The binder covered a stretch of strands and loops on the RNA 2',3'-cyclic phosphodiesterase from Sporosarcina, a surface of aromatic and aliphatic side chains mixed with basic and acidic groups. All structures and changes in binding described here were computed, and none was measured.

Target sequence: MAQHYFIGITAADSASELAEKFRVKYLLKEKYKVLPHKDDLHITMRYIGEMNEKSAEMLISSLHKIASDHPCFSTSLTGLEFFGSSTGPRVVYLSVKKVNAMCNLQRQIARRTEKILDLEKDTRFVPHVTIAKKRKTADKMQLVKEEIIPIPIHINGFTLFKINPNVIPSYESIEYFPLKKS

Starting binder, 70 residues: MSSELSFTFEEAKRLARRVYGRNSPSVNSMKSIEEIVEFADEYDDGFEQFLPNLDEREAEIYEELMDERE

This is the structural model for those sequences.
């Protein structure tokens, strides 16, 4: 079985209460096969896929260098949105504000990752925390995008995760990269 | 698998290579749309991150691939 990885920011503490509120409001448990576990709530910075050990070592070294020079910062959860059709979305998520510090960090991570692993460039970053995915049915749904009073998220570091697809929680922390304290 | 798909195996494989890497051993070894559907469902985090980067045709292929799983 191939091993897949991604680089992300855990959102368990900041997002779990809001995730449950929307899951109840829109009956997402009845509509979706997967409601990510609290400990799997995250913001993806760059999906990786497969990588060999040599590339992993190079990537980890580069990610520590990026993190040591990037200050901690804050962003926020801003609402409920989705990918796909408004009557049958495939991914329901909490939207995350695209502050400049987040974009700068994502650009550095993505560019280094893409160069080391020869991946397609990620030119459109939409930060989000998925709370429901994989529809149970093709039936029409009544989901609406919602704005909320922003809930702060404090970003102190990011993580290289391994994906264990048949385990809950599914994402295993391989290496943590603390950002520069201000 | 539906015989009414609007795309070919080669189109689906090319899309999977964009998402999971052009050098992916897993994707490069696939021989059917069924294998691509199962892989994309098992590692759906790849498509989820890459969705904003898909053009209109690629998004249509993605929607049909996911419909095959459902």
């Amino acid at each position: 079985m191939a091993q897949h990885y991604f680089i992300g920011i855990t959102a368990a503490d900041s997002a779990s209460e809001l995730a449950e509120k929307f899951r109840v409001k829109y009956l997402l448990k009845e509509k979706y096969k997967v409601l990510p576990h609290k400990d799997d709530l995250h913001i993806t910075m760059r999906y990786i896929g497969e990588m060999n050990e040599k590339s992993a070592e190079m990537l980890i070294s580069s990610l520590h260098k990026i993190a040591s020079d990037h200050p901690c910062f804050s962003t926020s959860l801003t609402g409920l949105e989705f990918f796909g059709s408004s009557t049958g979305p495939r991914v329901v998520y909490l939207s995350v504000k695209k502050v400049n510090a987040m974009c700068n960090l994502q650009r550095q991570i993505a560019r280094r990752t893409e160069k080391i692993l020869d991946l397609e460039k990620d030119t459109r970053f939409v930060p989000h925390v998925t709370i429901a995915k994989k529809r149970k049915t093709a039936d029409k749904m009544q989901l609406v995008k919602e704005e909320i009073i922003p809930i702060p998220i404090h970003i102190n570091g990011f993580t290289l995760f391994k994906i264990n697809p048949n385990v809950i929680p599914s994402y295993e922390s391989i290496e943590y990269f603390p950002l520069k304290k201000s | 698998m539906s015989s009414e798909l609007s795309f070919t195996f080669e189109e689906a494989k090319r899309l999977a290579r964009r998402v999971y890497g052009r050098n992916s051993p897993s994707v490069n070894s696939m021989k059917s749309i069924e294998e691509i559907v199962e892989f994309a469902d098992e590692y759906d985090d790849g498509f989820e991150q890459f969705l904003p980067n898909l053009d209109e045709r690629e998004a249509e292929i993605y929607e049909e691939l996911m419909d095959e799983r459902e």

Each round made replacements in the incumbent, the best design up to that point. Residues belong to the binder unless assigned to the target.

## Round 1: Asp44Pro/Glu70Arg

Asp44, in helix 4, formed salt bridges with target Lys133 and Lys134, as did the terminal Glu70 with target Arg90 and Arg135. The pair was predicted to be strongly deleterious. Pro44 only packed against target Lys134, and Arg70 found no stable partner. Lost charge pairing was a plausible cause, although the two effects could not be separated.

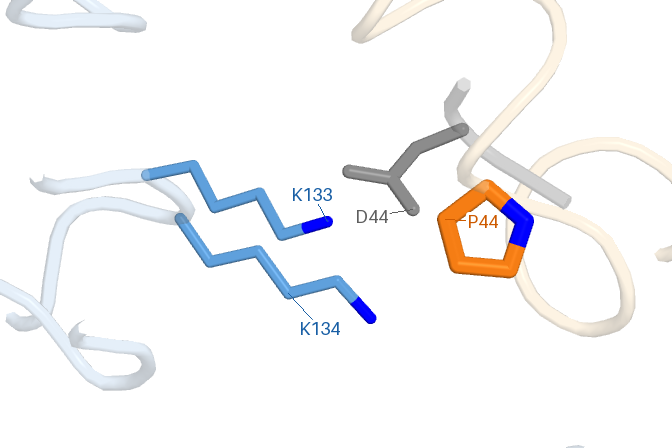
Asp44Pro beside target Lys133 and Lys134, with the old side chain gray, the new one orange and target residues blue. Each close-up shows one of several predicted models, with close polar atoms joined by dashes; the text counts only contacts that most of the models share.

## Round 2: Phe39Met/Tyr43Ala

Phe39, in helix 3, rested on target His4. The loop residue Tyr43 lay against target His4, Ile163 and Pro165 and hydrogen-bonded to the backbone of target Ala2. The variant ranked worse. Both new residues only grazed the target, suggesting that this patch missed the broad surface of an aromatic ring.

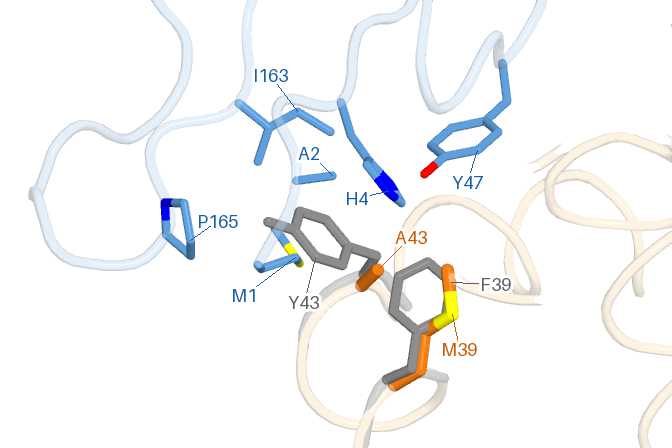
Tyr43Ala and Phe39Met near target Ala2, His4, Ile163 and Pro165.

## Round 3: Ser26Leu/Asp45Phe/Met66Gln

Ser26 hydrogen-bonded to target Glu50, and Met66 leaned on target Arg90. Asp45, in helix 4, sat among target Tyr47, Ile163 and Tyr171, bonding to the last and pairing with target Lys133. The replacements were predicted to be severely damaging. No reliable binding position emerged, so any explanation was tentative, but phenylalanine could not have supplied the polar bonds of Asp45.

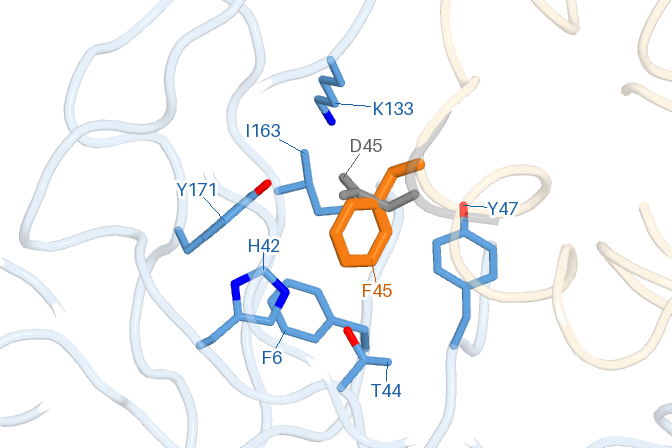
Asp45Phe among target Tyr47, Lys133, Ile163 and Tyr171.

## Round 4: Arg22Gln/Glu70Asp

Arg22, in a loop, paired with target Asp118, while Glu70 bridged target Arg90 and Arg135. The result was predicted to be neutral, and the incumbent stayed. Gln22 merely brushed target Glu120, and the shorter Asp70 retained only the bridge to target Arg90. The lost salt bridges apparently contributed little.

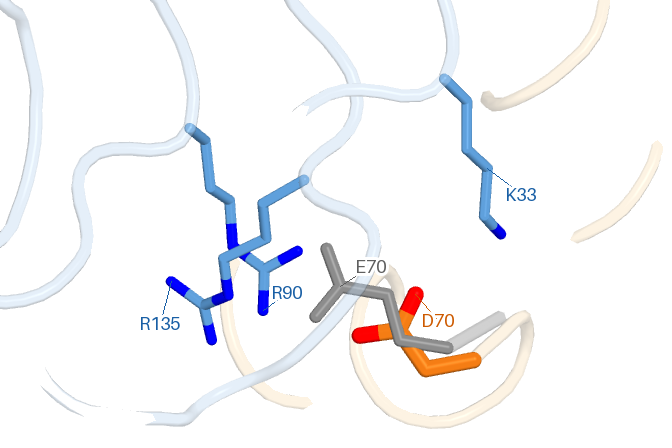
Glu70Asp near target Lys33, Arg90 and Arg135.

## Round 5: Asn23Phe/Glu42Leu/Glu63Arg

Asn23 hydrogen-bonded to target Asp118, Glu42 touched target Pro165, and Glu63, in helix 5, held target Arg90 by packing, a salt bridge and a backbone hydrogen bond. This was a much poorer predicted binder. It shifted on the target, with Leu42 against target His4 and Pro165, Phe23 scarcely engaged and Arg63 without a lasting contact. Reversing the charge beside target Arg90 may have helped displace it.

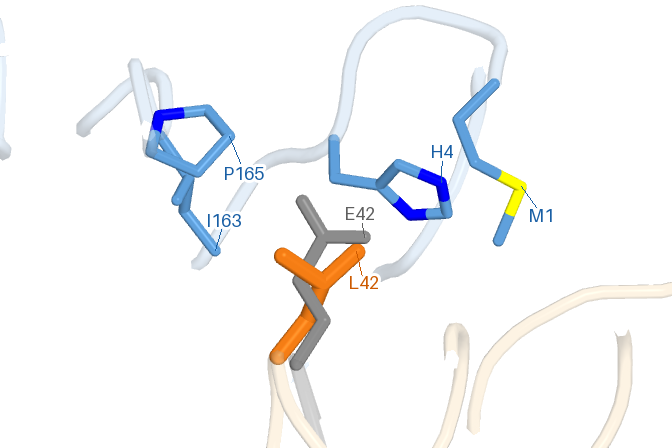
Glu42Leu near target His4 and Pro165, with the old binder overlaid on the new pose.

## Round 6: Asp41Glu/Pro52Glu

Asp41 made a salt bridge and a backbone hydrogen bond with target Lys134, and Pro52, in helix 4, lay on target Arg124 and Val126. The design ranked worse. Glu41 kept only the backbone bond, while Glu52 packed against target Phe83 and Val126. Either the missing bridge or a charge placed among nonpolar groups could have been responsible.

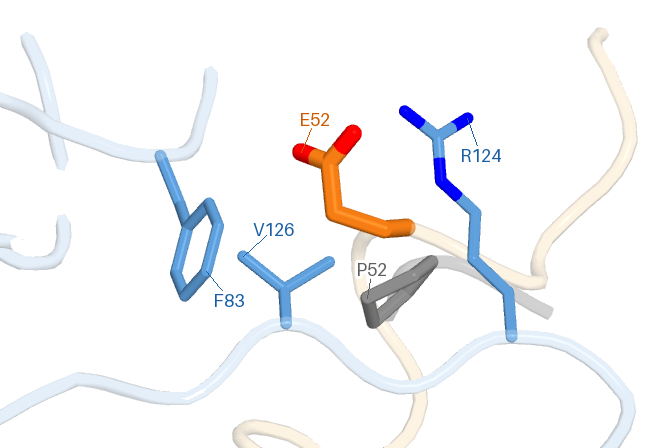
Pro52Glu beside target Phe83, Arg124 and Val126.

## Round 7: Tyr20Val/Glu48Asp

Tyr20, in helix 1, covered target His4 and Tyr47. Glu48, in helix 4, packed against target Val91 and Thr130 and hydrogen-bonded to target His128 and Thr130. Shortening both was predicted to be highly deleterious. Val20 retained only target Tyr47 and Asp48 only target Val91. Aspartate preserved the charge but probably lacked the reach for those hydrogen bonds.

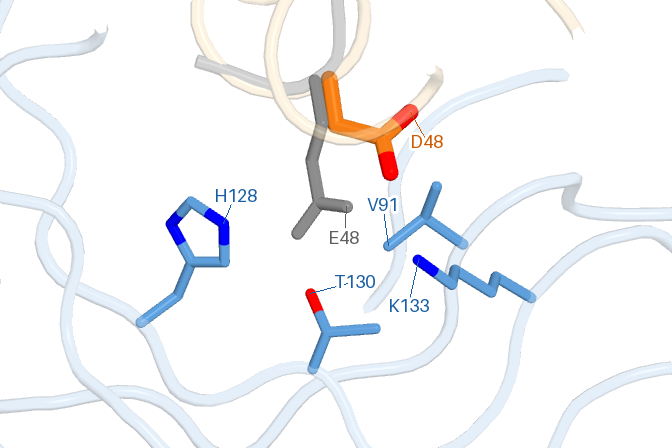
Glu48Asp near target Val91, His128, Thr130 and Lys133.

## Round 8: Asp45Tyr/Leu51Thr/Asn53Thr

In helix 4, Asp45 bonded to target Lys133 and Tyr171, Leu51 touched target Phe83, and Asn53 hydrogen-bonded along the target loop from Asp122 to Arg124. The variant ranked far worse. Tyr45 packed against target Ile163, Pro165 and Tyr171, Thr51 stayed on target Phe83, and Thr53 met target Arg124, Phe125 and Val126. The polar bonds at 45 and 53 had vanished, and packing seemed a poor substitute.

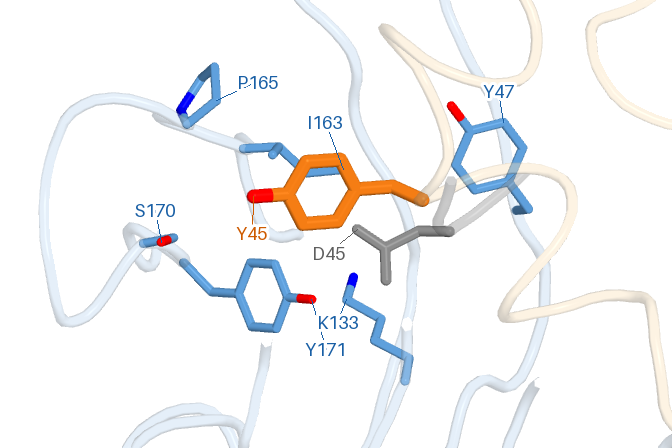
Asp45Tyr near target Lys133, Ile163, Pro165 and Tyr171.

## Round 9: Arg18His/Asn23Lys/Pro52Gln

Arg18, in helix 1, paired with target Glu120, Asn23 bonded to target Asp118, and Pro52 rested on target Arg124 and Val126. A much poorer predicted binder resulted. Its placement was too uncertain for contacts to explain the decline.

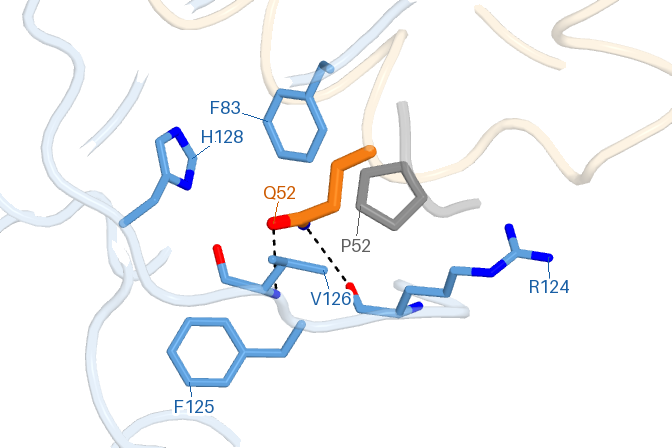
Pro52Gln near target Phe83, Arg124 and Val126.

## Round 10: Gly21Met/Glu63Asp

Gly21, in a loop, lightly touched target Leu119, and Glu63 engaged target Arg90. The combination was predicted to be very damaging. Met21 packed against target Glu50 and Leu119, and Asp63 kept its bonds to target Arg90 but lost the packing. Asn23 also released target Asp118, hinting that the loop needed glycine's small size or flexibility.

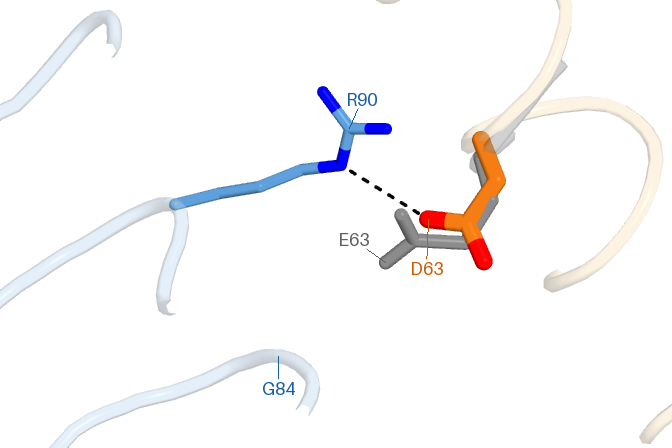
Glu63Asp beside target Gly84 and Arg90.

## Round 11: Leu51Ile/Met66Asp/Glu70Arg

Leu51 contacted target Phe83, Met66 in helix 5 leaned on target Arg90, and Glu70 paired with target Arg90 and Arg135. The set was predicted to be beneficial and became the incumbent. Ile51 remained on target Phe83, Asp66 formed a salt bridge with target Arg90, and Arg70 packed against target Thr137 and Ala138 despite lying near the like charge of target Arg90. Asp66 may have compensated for the lost acid, though no replacement was tested alone. The reappearance of Glu70Arg made Asp44Pro the likelier problem in round 1.

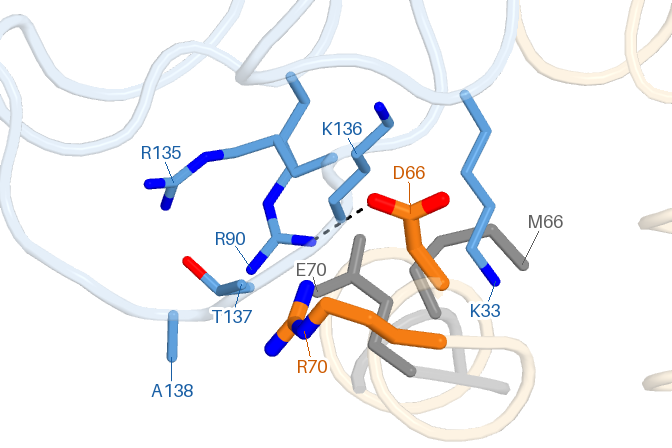
Glu70Arg and Met66Asp near target Arg90, Arg135, Thr137 and Ala138.

## Round 12: Phe39Leu/Glu42Thr

In helix 3, Phe39 touched target His4 and Glu42 touched target Pro165. The variant ranked better and took over as incumbent, carrying the round 11 replacements with it. Leu39 and Thr42 both packed against target Met1, as did Glu38 and Tyr43, and Thr42 kept target Pro165. The smaller side chains perhaps let the target's amino terminus settle against the helix.

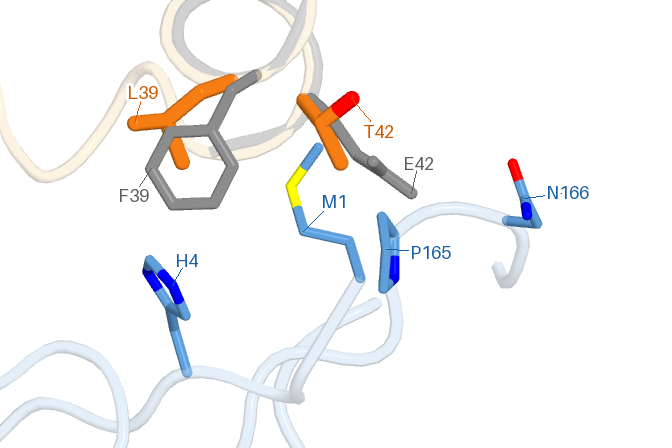
Glu42Thr and Phe39Leu near target Met1, His4 and Pro165.

## Round 13: Thr42Glu/Glu48Met/Asp66Gln

Thr42 contacted target Met1 and Pro165, Glu48 bonded to target His128 and Thr130, and Asp66 paired with target Arg90. These replacements were predicted to be strongly deleterious. Glu42 lost target Met1, Gln66 hardly reached target Arg90, and Met48 packed against target Val91 and Lys133 without hydrogen bonding. Together with round 7, this suggested that position 48 needed both length and a polar tip.

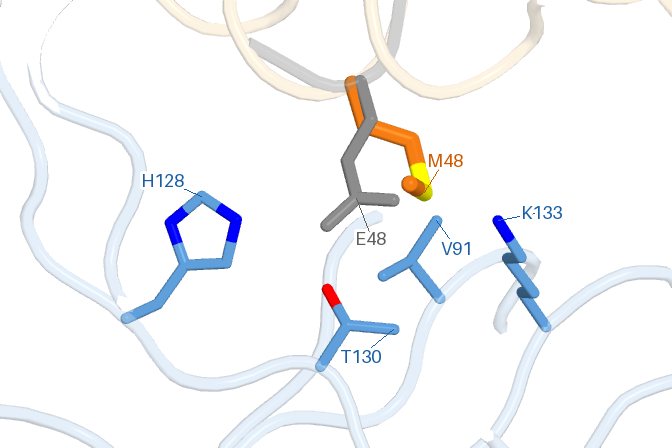
Glu48Met near target Val91, His128, Thr130 and Lys133.

## Round 14: Arg18Tyr/Tyr20Gln/Tyr43Phe

Arg18 paired with target Glu120, and Tyr20 covered target His4 and Tyr47. Tyr43 lay against target Met1, Gln3, His4, Ile163 and Pro165 and bonded to the backbone of target Ala2. The design ranked far worse. Tyr18 touched target Glu120 without a salt bridge, Gln20 made only glancing contacts, and Phe43 retained just target His4, Ile163 and Pro165. As in round 7, losing the ring at 20 may have been costly.

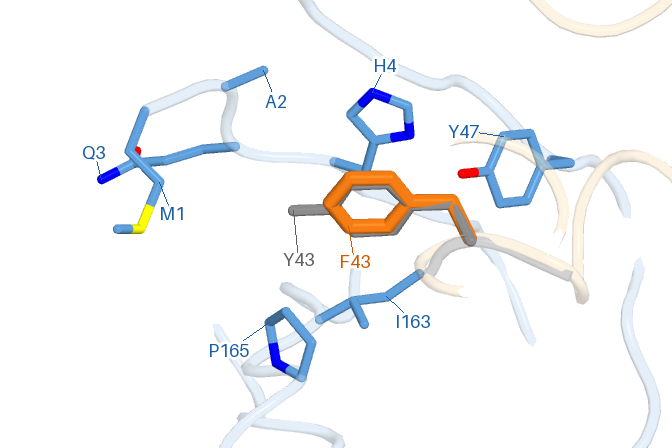
Tyr43Phe near target Met1, Ala2, His4, Ile163 and Pro165.

## Round 15: Pro25Ser/Ser26Val/Glu63Asp

In helix 2, Pro25 packed against target Glu50 and Ser26 hydrogen-bonded to it, while Glu63 held target Arg90. The variant was a poorer predicted binder. Ser25 gained a hydrogen bond to target Glu50, whereas Val26 kept only its backbone bond, packing against target Met1 and Glu50. Asp63 preserved the contacts with target Arg90, so the cost more plausibly arose in helix 2.

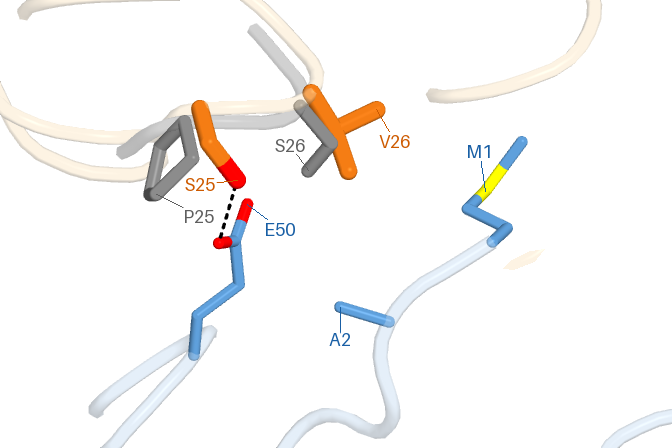
Ser26Val and Pro25Ser near target Met1, Ala2 and Glu50.

## Round 16: Tyr43Phe/Ile51Leu

Tyr43 spanned the target's amino terminus, Ile163 and Pro165, and Ile51 rested on target Phe83. The pair was predicted to be tolerated, ranking about level with the incumbent, which was retained. Phe43 lost the bond to target Ala2 but kept most of the packing, and Leu51 still met target Phe83. The tyrosine hydroxyl thus appeared dispensable, pointing to positions 18 and 20 as the likelier trouble in round 14.

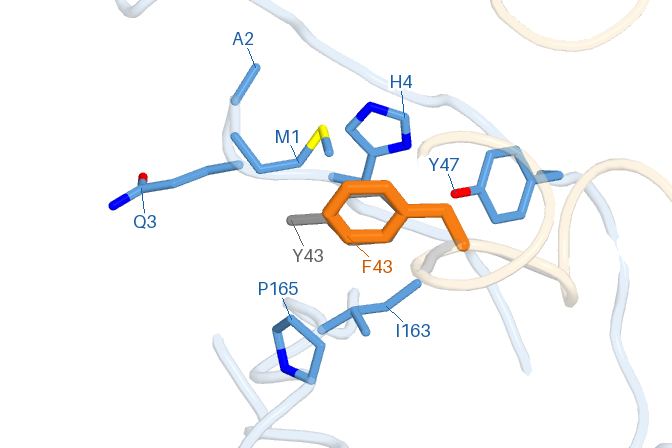
Tyr43Phe beside target Ala2, His4, Ile163 and Pro165.

## What the predictions favored

The best design came from round 12 and carried Phe39Leu/Glu42Thr/Leu51Ile/Met66Asp/Glu70Arg. It ranked better than the start, with a confidently predicted interface.

Final binder: MSSELSFTFEEAKRLARRVYGRNSPSVNSMKSIEEIVELADTYDDGFEQFIPNLDEREAEIYEELDDERR

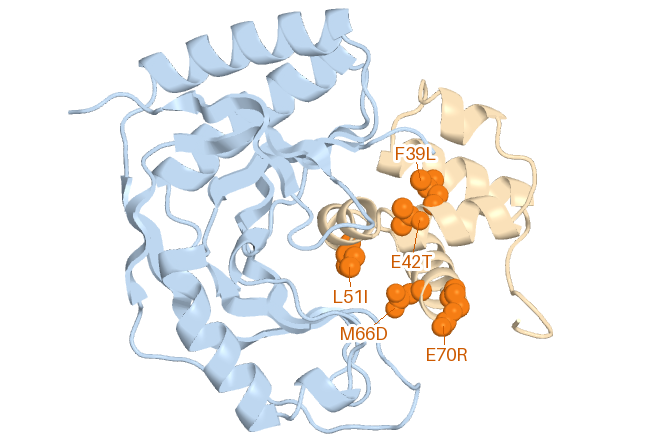
The final complex, with the target pale blue, the binder pale orange and side chains that differ from the start shown as orange spheres.

Because replacements came in groups, the preferences of single positions remained inferences. The predictions favored a polar core in helix 4: Asp44 and Asp45 facing target Lys133, Lys134 and Tyr171, Glu48 reaching target His128 and Thr130, and Asn53 bonding to the target loop at Asp122 to Arg124. Around it they favored aromatic rings at 20 and 43 over target His4, leucine or isoleucine at 51 on target Phe83, and proline at 52 on target Val126. Leu39 and Thr42 suited target Met1, acids at 63 and 66 suited target Arg90, and Arg18 and Ser26 complemented target Glu120 and Glu50. Positions 22 and 70 seemed more permissive.

The predictions argued against trading the polar bonds of helix 4 for bulk, shortening Glu48, removing the rings at 20 or 43, enlarging Gly21, or turning a positive charge at 63 toward target Arg90.